Student: The target is a PPPDE domain-containing protein from Phaffomycetaceae: MTADEGTQHKVQVYVYDISNGLAKLYSQAFLGTHLDAIYHTSVVVYGKEYYYDQEGIVAGIPQRTRFGQPLEILNKGSTFVPQDILDEFIEDLKTEQFKLGSYKLFENNCNHFTHTILGFLNDGLLDDHILNLPQIVKDSPNGAMIQQMFSNSGL

The starting nanobody, numbered sequentially rather than by an antibody scheme, is: QVQLQESGGGLVQAGGSLRLSCAASGTIISLRNMGWYRQAPGKQREWVAGITKNDYTFYADFVKGRFTISRDNAKNTVFLQMNSLKPEDTAVYYCNRAFRASDDDDWPWGKGTQVTVSS

The two are predicted to dock like this:
């Protein structure tokens, strides 16, 4: 498909390991299953980095967020959706699924937000090994104990 | 297999209107971002308008305010209402997904529908 390049916006996903390497070293011992990382992701488009965390939806300067340097940058194609249309969609999300206070580590986390944004921008998908991390933890030998600990702390 | 069938083109005088339709099969358009494109002779196909799966609409600058994209999910059909047509709008018009992620398969193009705007 050939399109006018002046109207397309490059879409990227920045992938972070919020365990800073500890999941790779200790997850087998702690969880009973190996994890390569504890993933946080964000969408980078229009020169902005968009993500969702416990503080709500944030748009910031790429690579200048509290997550530091990404572990990996994934190319996710392009979009004709202009920034003001994405920003409008995000305002709707702030009143629904991704409002402040709706963050759930296992059920409604940053990677679910990234996946939703990719779908909106270009029918894109976030990688299964990132999206399935909560299920991998739940299915681990210590998964029920881990979920109980987070439930008891209000997460 | 995805199939796209465009219709509604024709010959119209400058300032006139046309409504294009795109019937889709082999896909559910309510789950997709859809778009209209056009190709004039000797030129590359260019994007005209888009509608997201959440019904947000957006347009190329050269058609803004004159064209309106819409869809009927029950009929699996996308529309392009074209008003205030100009001779430079003369082209074959196609529908397709608005874009693809880098890893998705391309959809085939339909035959398109010719729009000719006379001065």
């Amino acid at each position: 498909m050939t399109a006018d390049e002046g109207t397309q916006h490059k879409v990227q996903v920045y992938v972070y390991d919020i365990s800073n390497g500890l999941a790779k070293l200790y997850s087998q011992a702690f969880l009973g299953t190996h994890l390569d990382a504890i993933y946080h992701t964000s969408v980078v488009v229009y020169g902005k980095e968009y993500y969702y965390d416990q503080e709500g939806i944030v748009a910031g300067i790429p690579q200048r967020t509290r997550f530091g340097q990404p572990l990996e940058i994934l190319n996710k194609g392009s979009t004709f959706v202009p920034q003001d249309i994405l920003d409008e969609f995000i305002e709707d999300l702030k009143t629904e699924q991704f409002k402040l206070g709706s963050y759930k580590l296992f059920e409604n986390n940053c990677n679910h937000f990234t996946h939703t944004i990719l779908g909106f921008l270009n029918d894109g998908l976030l990688d299964d090994h990132i999206l399935n991390l909560p299920q991998i933890v739940k299915d681990s030998p210590n998964g029920a104990m881990i979920q109980q600990m987070f439930s008891n702390s209000g997460l | 297999q995805v199939q796209l069938q465009e219709s509604g083109g024709g010959l119209v005088q400058a300032g006139g209107s046309l409504r294009l339709s795109c019937a889709a099969s082999g896909t559910i358009i309510s789950l997709r971002n859809m778009g209209w494109y056009r190709q004039a002779p000797g030129k590359q196909r260019e994007w005209v308008a888009g509608i997201t799966k959440n019904d947000y609409t957006f347009y190329a600058d050269f058609v803004k305010g004159r064209f309106t994209i819409s869809r009927d999910n029950a009929k699996n059909t996308v529309f392009l209402q074209m008003n205030s047509l100009k001779p430079e709008d003369t082209a074959v018009y196609y529908c397709n997904r608005a874009f693809r992620a880098s890893d998705d398969d391309d959809w085939p193009w339909g035959k398109g529908t010719q729009v000719t705007v006379s001065s």

Tutor: The structures and binding changes we discuss are all computed predictions, not experimental observations.

Student: Should I expect p.Asn54Arg, in the binder's CDR2, to boost binding?

Tutor: No, expect essentially no change, so the starting design remains the running best. Asn54 only grazes target Phe89 and Phe120, whereas the longer arginine rests against both. Binder Lys53 also gains a hydrogen bond to the backbone of target Gly119 and a salt bridge with target Asp123, yet these additions bring no predicted benefit.

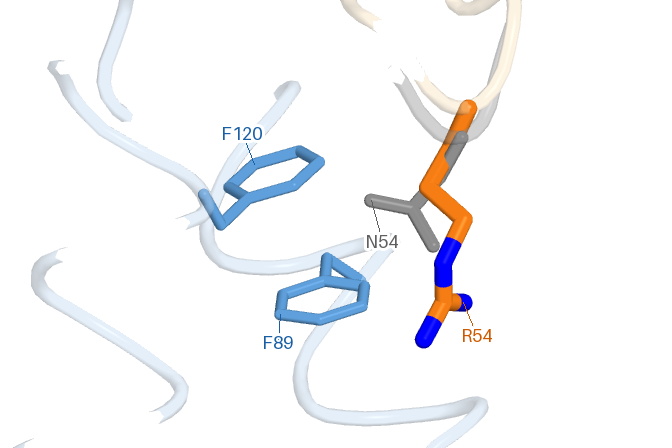
The change p.Asn54Arg, with the old side chain gray, the new one orange, and target Phe89 and Phe120 blue. In every panel, a dashed line is a polar contact in that particular model; the description keeps to bonds found in a majority of the models.

Student: Would p.Phe58Ile, also in CDR2, likely compromise the binder's hold on the target?

Tutor: Yes, the predicted loss is large, so Phe58 stays. Its ring lies against target Phe80, Val81 and Pro82, and with isoleucine the binder cannot be placed reliably. Isoleucine is hydrophobic too, which suggests this patch needs the reach or flat face of the ring.

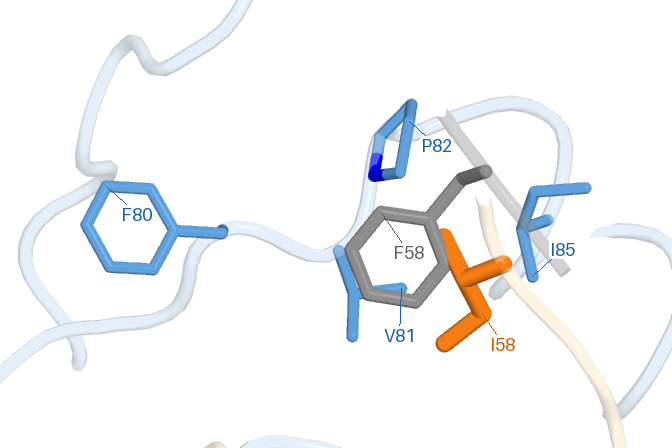
The change p.Phe58Ile beside target Phe80, Val81, Pro82 and Ile85.

Student: Give me a call on p.Tyr56Lys/p.Asp104Glu: keep, cut, or indifferent?

Tutor: Cut; predicted binding worsens sharply. Tyr56, in CDR2, nestles against target Ile85, Glu88, Phe89 and Phe120 and hydrogen-bonds to target Asp92. Asp104, in CDR3, merely brushes target Asp123. The variant has no dependable bound structure. Losing the tyrosine is the likelier cause, though this step cannot separate the changes.

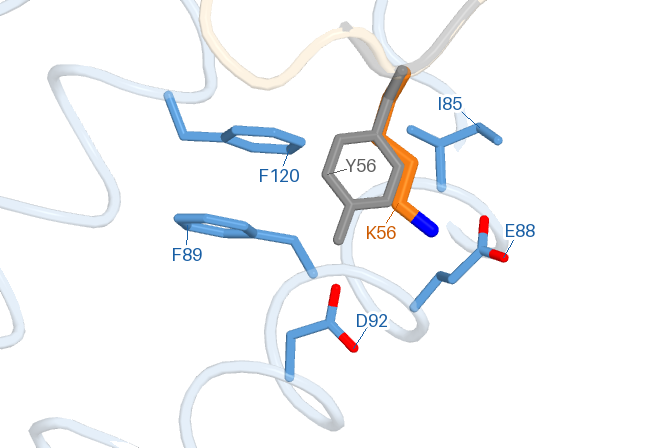
The change p.Tyr56Lys, overlaid on the earlier design's pose, with target Ile85, Glu88, Phe89, Asp92 and Phe120.

Student: Should I expect p.Leu31Thr/p.Tyr56Phe to boost binding?

Tutor: No, expect a steep decline, and neither change is kept. Leu31, in CDR1, hardly reaches target Asp123. Phenylalanine preserves the ring at binder position 56 but lacks the hydroxyl that bonds to target Asp92. That bond may matter greatly, but the variant's placement is uncertain and the change at 31 could contribute.

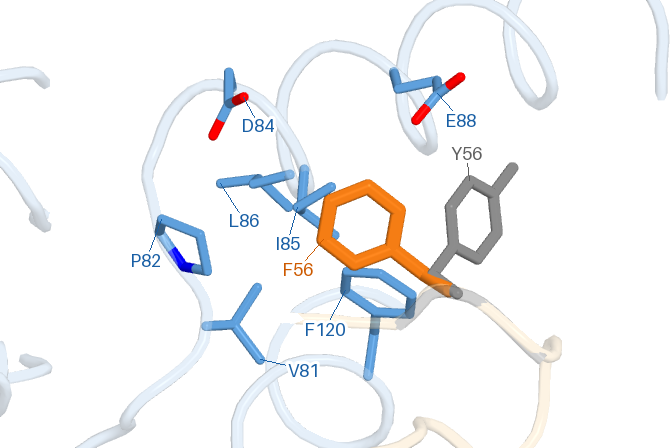
The change p.Tyr56Phe, overlaid on the earlier design's pose, near target residues including Ile85, Glu88 and Phe120.

Student: Would p.Lys53Arg/p.Ser102Glu likely compromise the hold?

Tutor: Unlikely; the hold is predicted to tighten, and this becomes the running best. In CDR2, Arg53 keeps the lysine's contact with target Gly119 and adds a salt bridge to target Asp123, whose carboxylate suits arginine's broad, positive tip. In CDR3, Glu102 skims target Asn75, Lys76 and Gly77 just as serine does. The bridge may help, but neither change is tested alone, and a similar bridge brings no gain in the first step.

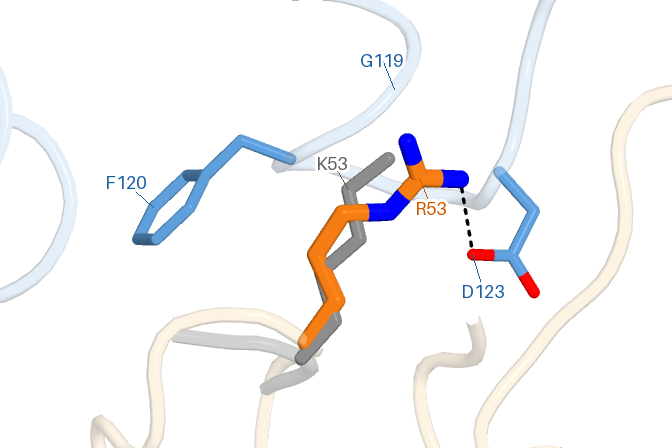
The change p.Lys53Arg beside target Gly119, Phe120 and Asp123.

Student: What is your call on p.Tyr56Lys alone: keep, cut, or indifferent?

Tutor: Cut; modelled binding is far worse, again with no trustworthy placement. This time the loss belongs to position 56. Lysine might seem a match for the acidic target Glu88 and Asp92, but a flexible, charged chain probably cannot replace a ring against target Ile85, Phe89 and Phe120.

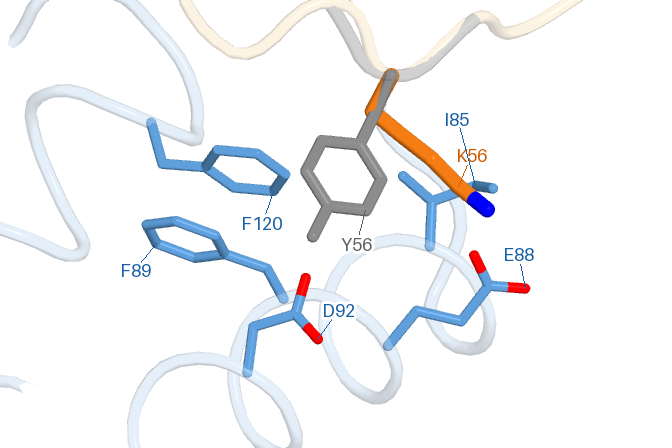
The change p.Tyr56Lys, superimposed on the earlier design's pose, among target Ile85, Glu88, Phe89, Asp92 and Phe120.

Student: Should I expect p.Asn54Gln to boost binding?

Tutor: Yes, a boost is predicted, and Gln54 joins the running best. Binder Asn54 by now sits against target Phe89 and Phe120, and glutamine has the same partners. Its extra methylene may let a neutral side chain fit the rings better, but the contacts themselves do not explain the gain.

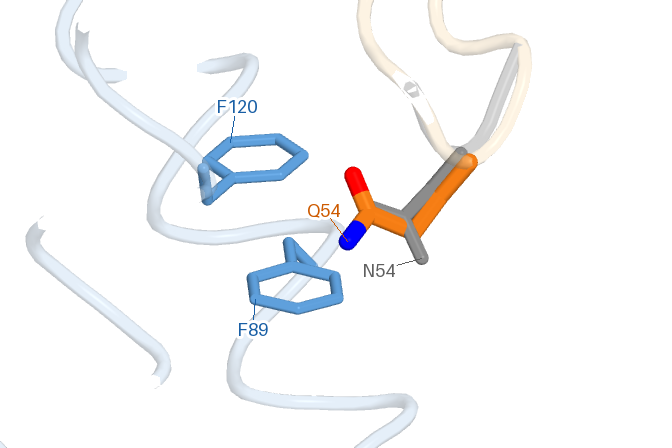
The change p.Asn54Gln beside target Phe89 and Phe120.

Student: Would p.Glu102Asp likely loosen the binder's hold?

Tutor: Unlikely; the predicted hold stays about the same, so Glu102 remains. The shorter aspartate trades light contact with target Asn75, Lys76 and Gly77 for a hydrogen bond to the Gly77 backbone. Such a bond may do little more than replace one with water.

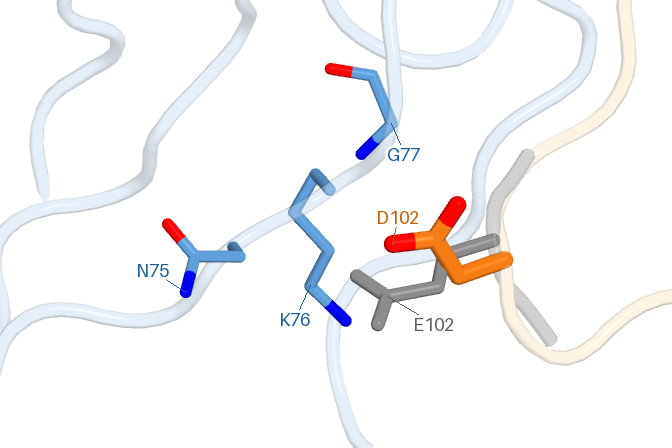
The change p.Glu102Asp beside target Asn75, Lys76 and Gly77.

Student: Give me a call on p.Phe99Ser/p.Arg100Thr, both in CDR3: keep, cut, or indifferent?

Tutor: Keep; computed binding improves, making this the running best. Phe99 lies against target Ser78, Phe80 and Asn122, while serine only grazes Asn122. At binder position 100, arginine's faint contact with Asn122 gives way to a backbone-to-backbone hydrogen bond between threonine and target Ser78. Binder Glu102 also settles against target Lys76. Smaller residues may let the loop lie better along the target, though the credit goes to the pair.

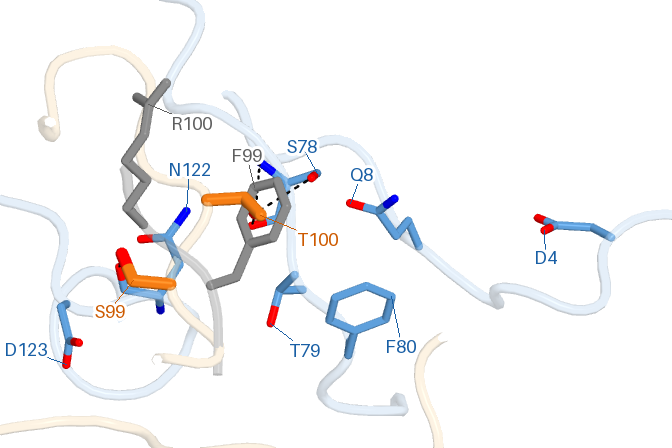
The changes p.Phe99Ser/p.Arg100Thr near target residues including Ser78, Thr79, Phe80 and Asn122.

Student: Should I expect p.Asn33Asp/p.Ser99Asn to strengthen binding?

Tutor: No, expect a large decline, so both are dropped. Asn33, in CDR1, hydrogen-bonds to the backbone of target Phe120, and both touches target Asp123 and bonds to it through its own backbone. Aspartate retains only slight contact with target Phe120 and Leu121. Asn99 gains hydrogen bonds to target Thr79 and the Phe80 backbone, but binder Arg53, Gln54 and Glu102 lose packing. A plausible cause is that aspartate's side chain cannot donate a hydrogen bond and brings negative charge near Asp123, although it is not tested alone.

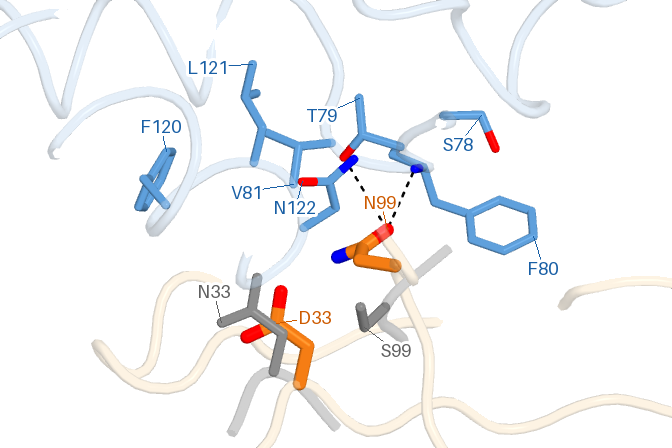
The changes p.Asn33Asp/p.Ser99Asn near target residues including Thr79, Phe80, Phe120 and Leu121.

Student: Would p.Ser99Gly likely compromise the hold?

Tutor: Unlikely; the modelled hold is much the same, and Ser99 stays. Serine brushes target Asn122, and glycine makes similarly faint contact with target Ser78, Phe80 and Asn122. The serine side chain apparently contributes little.

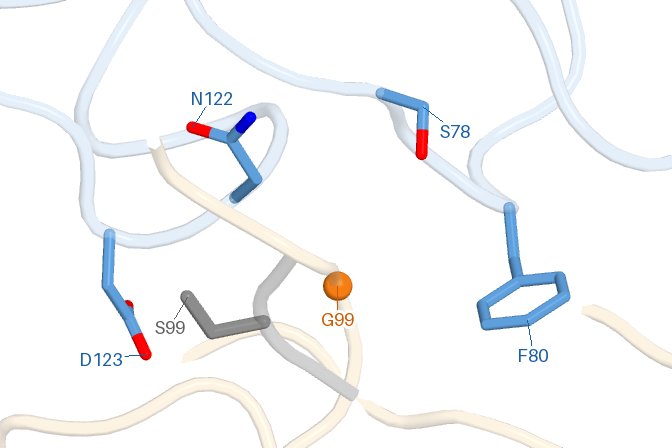
The change p.Ser99Gly beside target Ser78, Phe80, Asn122 and Asp123.

Student: Keep, cut, or indifferent on p.Ala98Val, in CDR3?

Tutor: Indifferent; predicted binding is flat, so Ala98 remains. Valine presses on target Phe80, which alanine scarcely reaches, but the binder's framework Tyr37 loses its contact with that ring. Other contacts come and go as well, so gains and losses may cancel.

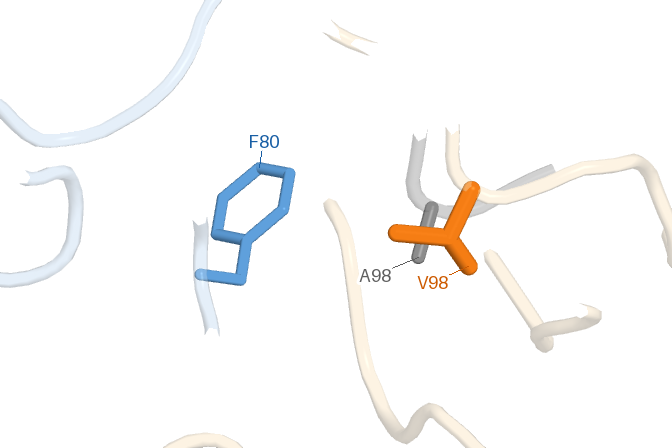
The change p.Ala98Val beside target Phe80.

Student: Should I expect p.Arg32Phe/p.Asn33Arg, both in CDR1, to boost binding?

Tutor: No, expect a severe decline, and the running best stands. Either residue at 32 only skims target Asp123. Arg33 hydrogen-bonds to the backbones of target Phe120 and Leu121 and lies against target Asn122 and Asp123, while binder Tyr37 parts from target Phe80. These contacts do not readily explain so large a drop, though arginine may be too bulky here.

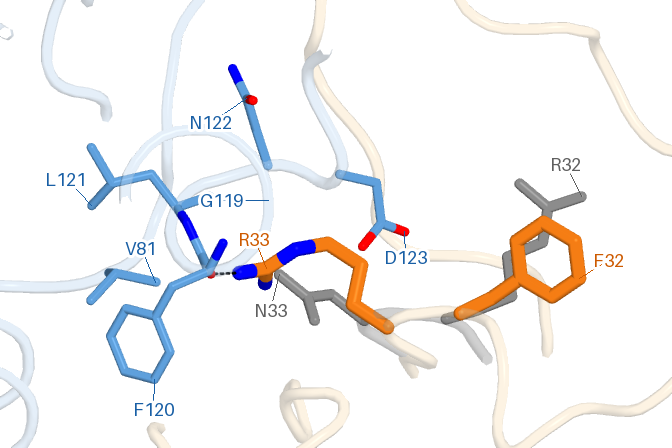
The changes p.Arg32Phe/p.Asn33Arg near target residues including Phe120, Leu121, Asn122 and Asp123.

Student: Would p.Arg53Lys/p.Ser99Gln likely weaken the hold?

Tutor: Unlikely; the hold is expected to stay level, and neither change is carried forward. Lys53 keeps arginine's salt bridge to target Asp123 and its hydrogen bond to the target Gly119 backbone, but loses the packing there. Gln99 reaches beyond serine to touch target Phe80 and bond with target Ser78. Either positive residue may serve at 53, unless the glutamine is offsetting a loss.

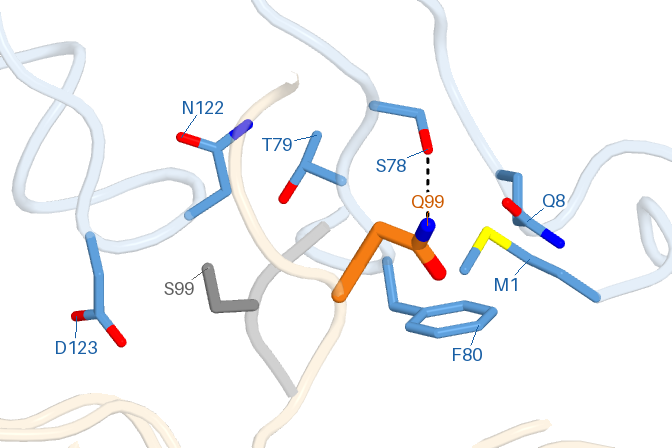
The change p.Ser99Gln near target residues including Ser78, Thr79, Phe80 and Asn122.

Student: Give me a call on p.Tyr56His/p.Asp104Glu: keep, cut, or indifferent?

Tutor: Cut; predicted binding worsens. His56 still meets target Ile85 and Phe120 but gives up target Glu88, Phe89 and the bond to Asp92. Glu104 has no lasting contact, and binder Asn33 loses target Asp123 while bonding to the target Leu121 backbone. The smaller ring seems only a partial substitute for tyrosine, though the change at 104 may share the blame.

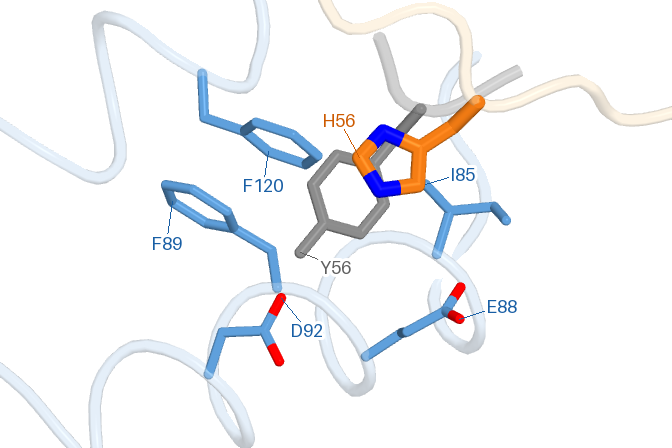
The change p.Tyr56His among target Ile85, Glu88, Phe89, Asp92 and Phe120.

Student: Should I expect a boost from p.Asn33Arg/p.Ser99Ala?

Tutor: No, expect much weaker binding, so both are discarded. Arg33 forms a salt bridge with target Asp123, and Ala99 rests on target Phe80. However, asparagine's bond to the target Phe120 backbone is gone, binder Arg53 loses target Gly119, and binder Tyr37 loses Phe80. Binder Glu46 also comes near the like-charged target Glu5. Since position 99 tolerates several residues, the likelier culprit is Arg33 disturbing the fit.

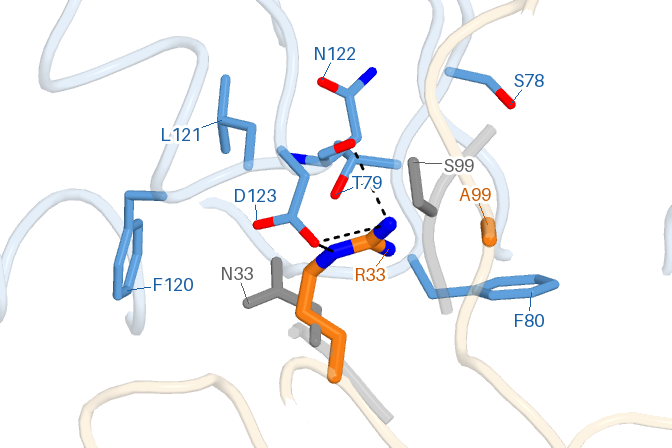
The changes p.Asn33Arg/p.Ser99Ala near target residues including Phe80, Phe120, Asn122 and Asp123.

Student: Would p.Arg32Ser/p.Glu102Phe likely compromise the hold?

Tutor: Unlikely; the computed hold is about the same, leaving the running best unchanged. Ser32 grazes target Asp123 as arginine does. Glu102 leans on target Asn75 and Lys76, while phenylalanine finds no stable partner, which suggests that this contact is dispensable.

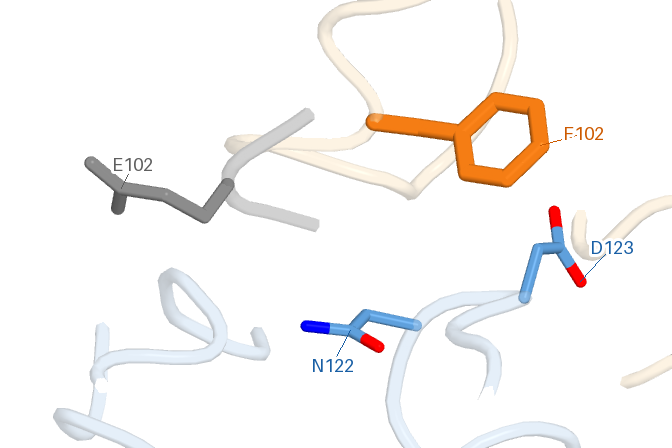
The change p.Glu102Phe, with the old binder overlaid on the new pose, and target Asn122 and Asp123.

Student: Which design comes out best overall?

Tutor: The one carrying p.Lys53Arg/p.Asn54Gln/p.Phe99Ser/p.Arg100Thr/p.Ser102Glu. It is predicted to bind far better than the starting design, and its interface is modelled with confidence.

Its sequence is: QVQLQESGGGLVQAGGSLRLSCAASGTIISLRNMGWYRQAPGKQREWVAGITRQDYTFYADFVKGRFTISRDNAKNTVFLQMNSLKPEDTAVYYCNRASTAEDDDDWPWGKGTQVTVSS

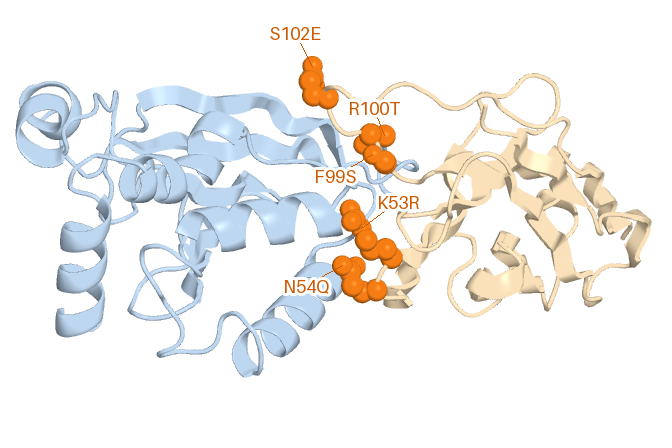
The whole final complex, with the target pale blue, the binder pale orange and the side chains that differ from the start as orange spheres.

Student: What does this target want from a binder?

Tutor: The predictions favor aromatic residues in CDR2: Tyr56 against the target helix bearing Ile85, Glu88 and Phe89, with its hydroxyl reaching Asp92, and Phe58 on the target loop from Phe80 to Pro82. Around them, the binder's framework Tyr37 and Trp47 meet target Phe80, while its Thr52 and Gln54 cover target Phe120, with glutamine the best residue tried at 54.

Near target Asp123, they favor positive charge, supplied by binder Arg53 and Arg97, and a small, neutral hydrogen-bond donor, binder Asn33. In CDR3, they prefer Ser99 with Thr100 over the original bulky pair, with the loop's backbone bonding to target Ser78. Binder positions 32, 98, 99 and 102 accept some variety.

They argue against replacing Tyr56 or Phe58, even with similar residues, and against aspartate or arginine at 33, although much of that evidence comes from paired changes. New contacts elsewhere do not appear to make up for disturbing those anchors.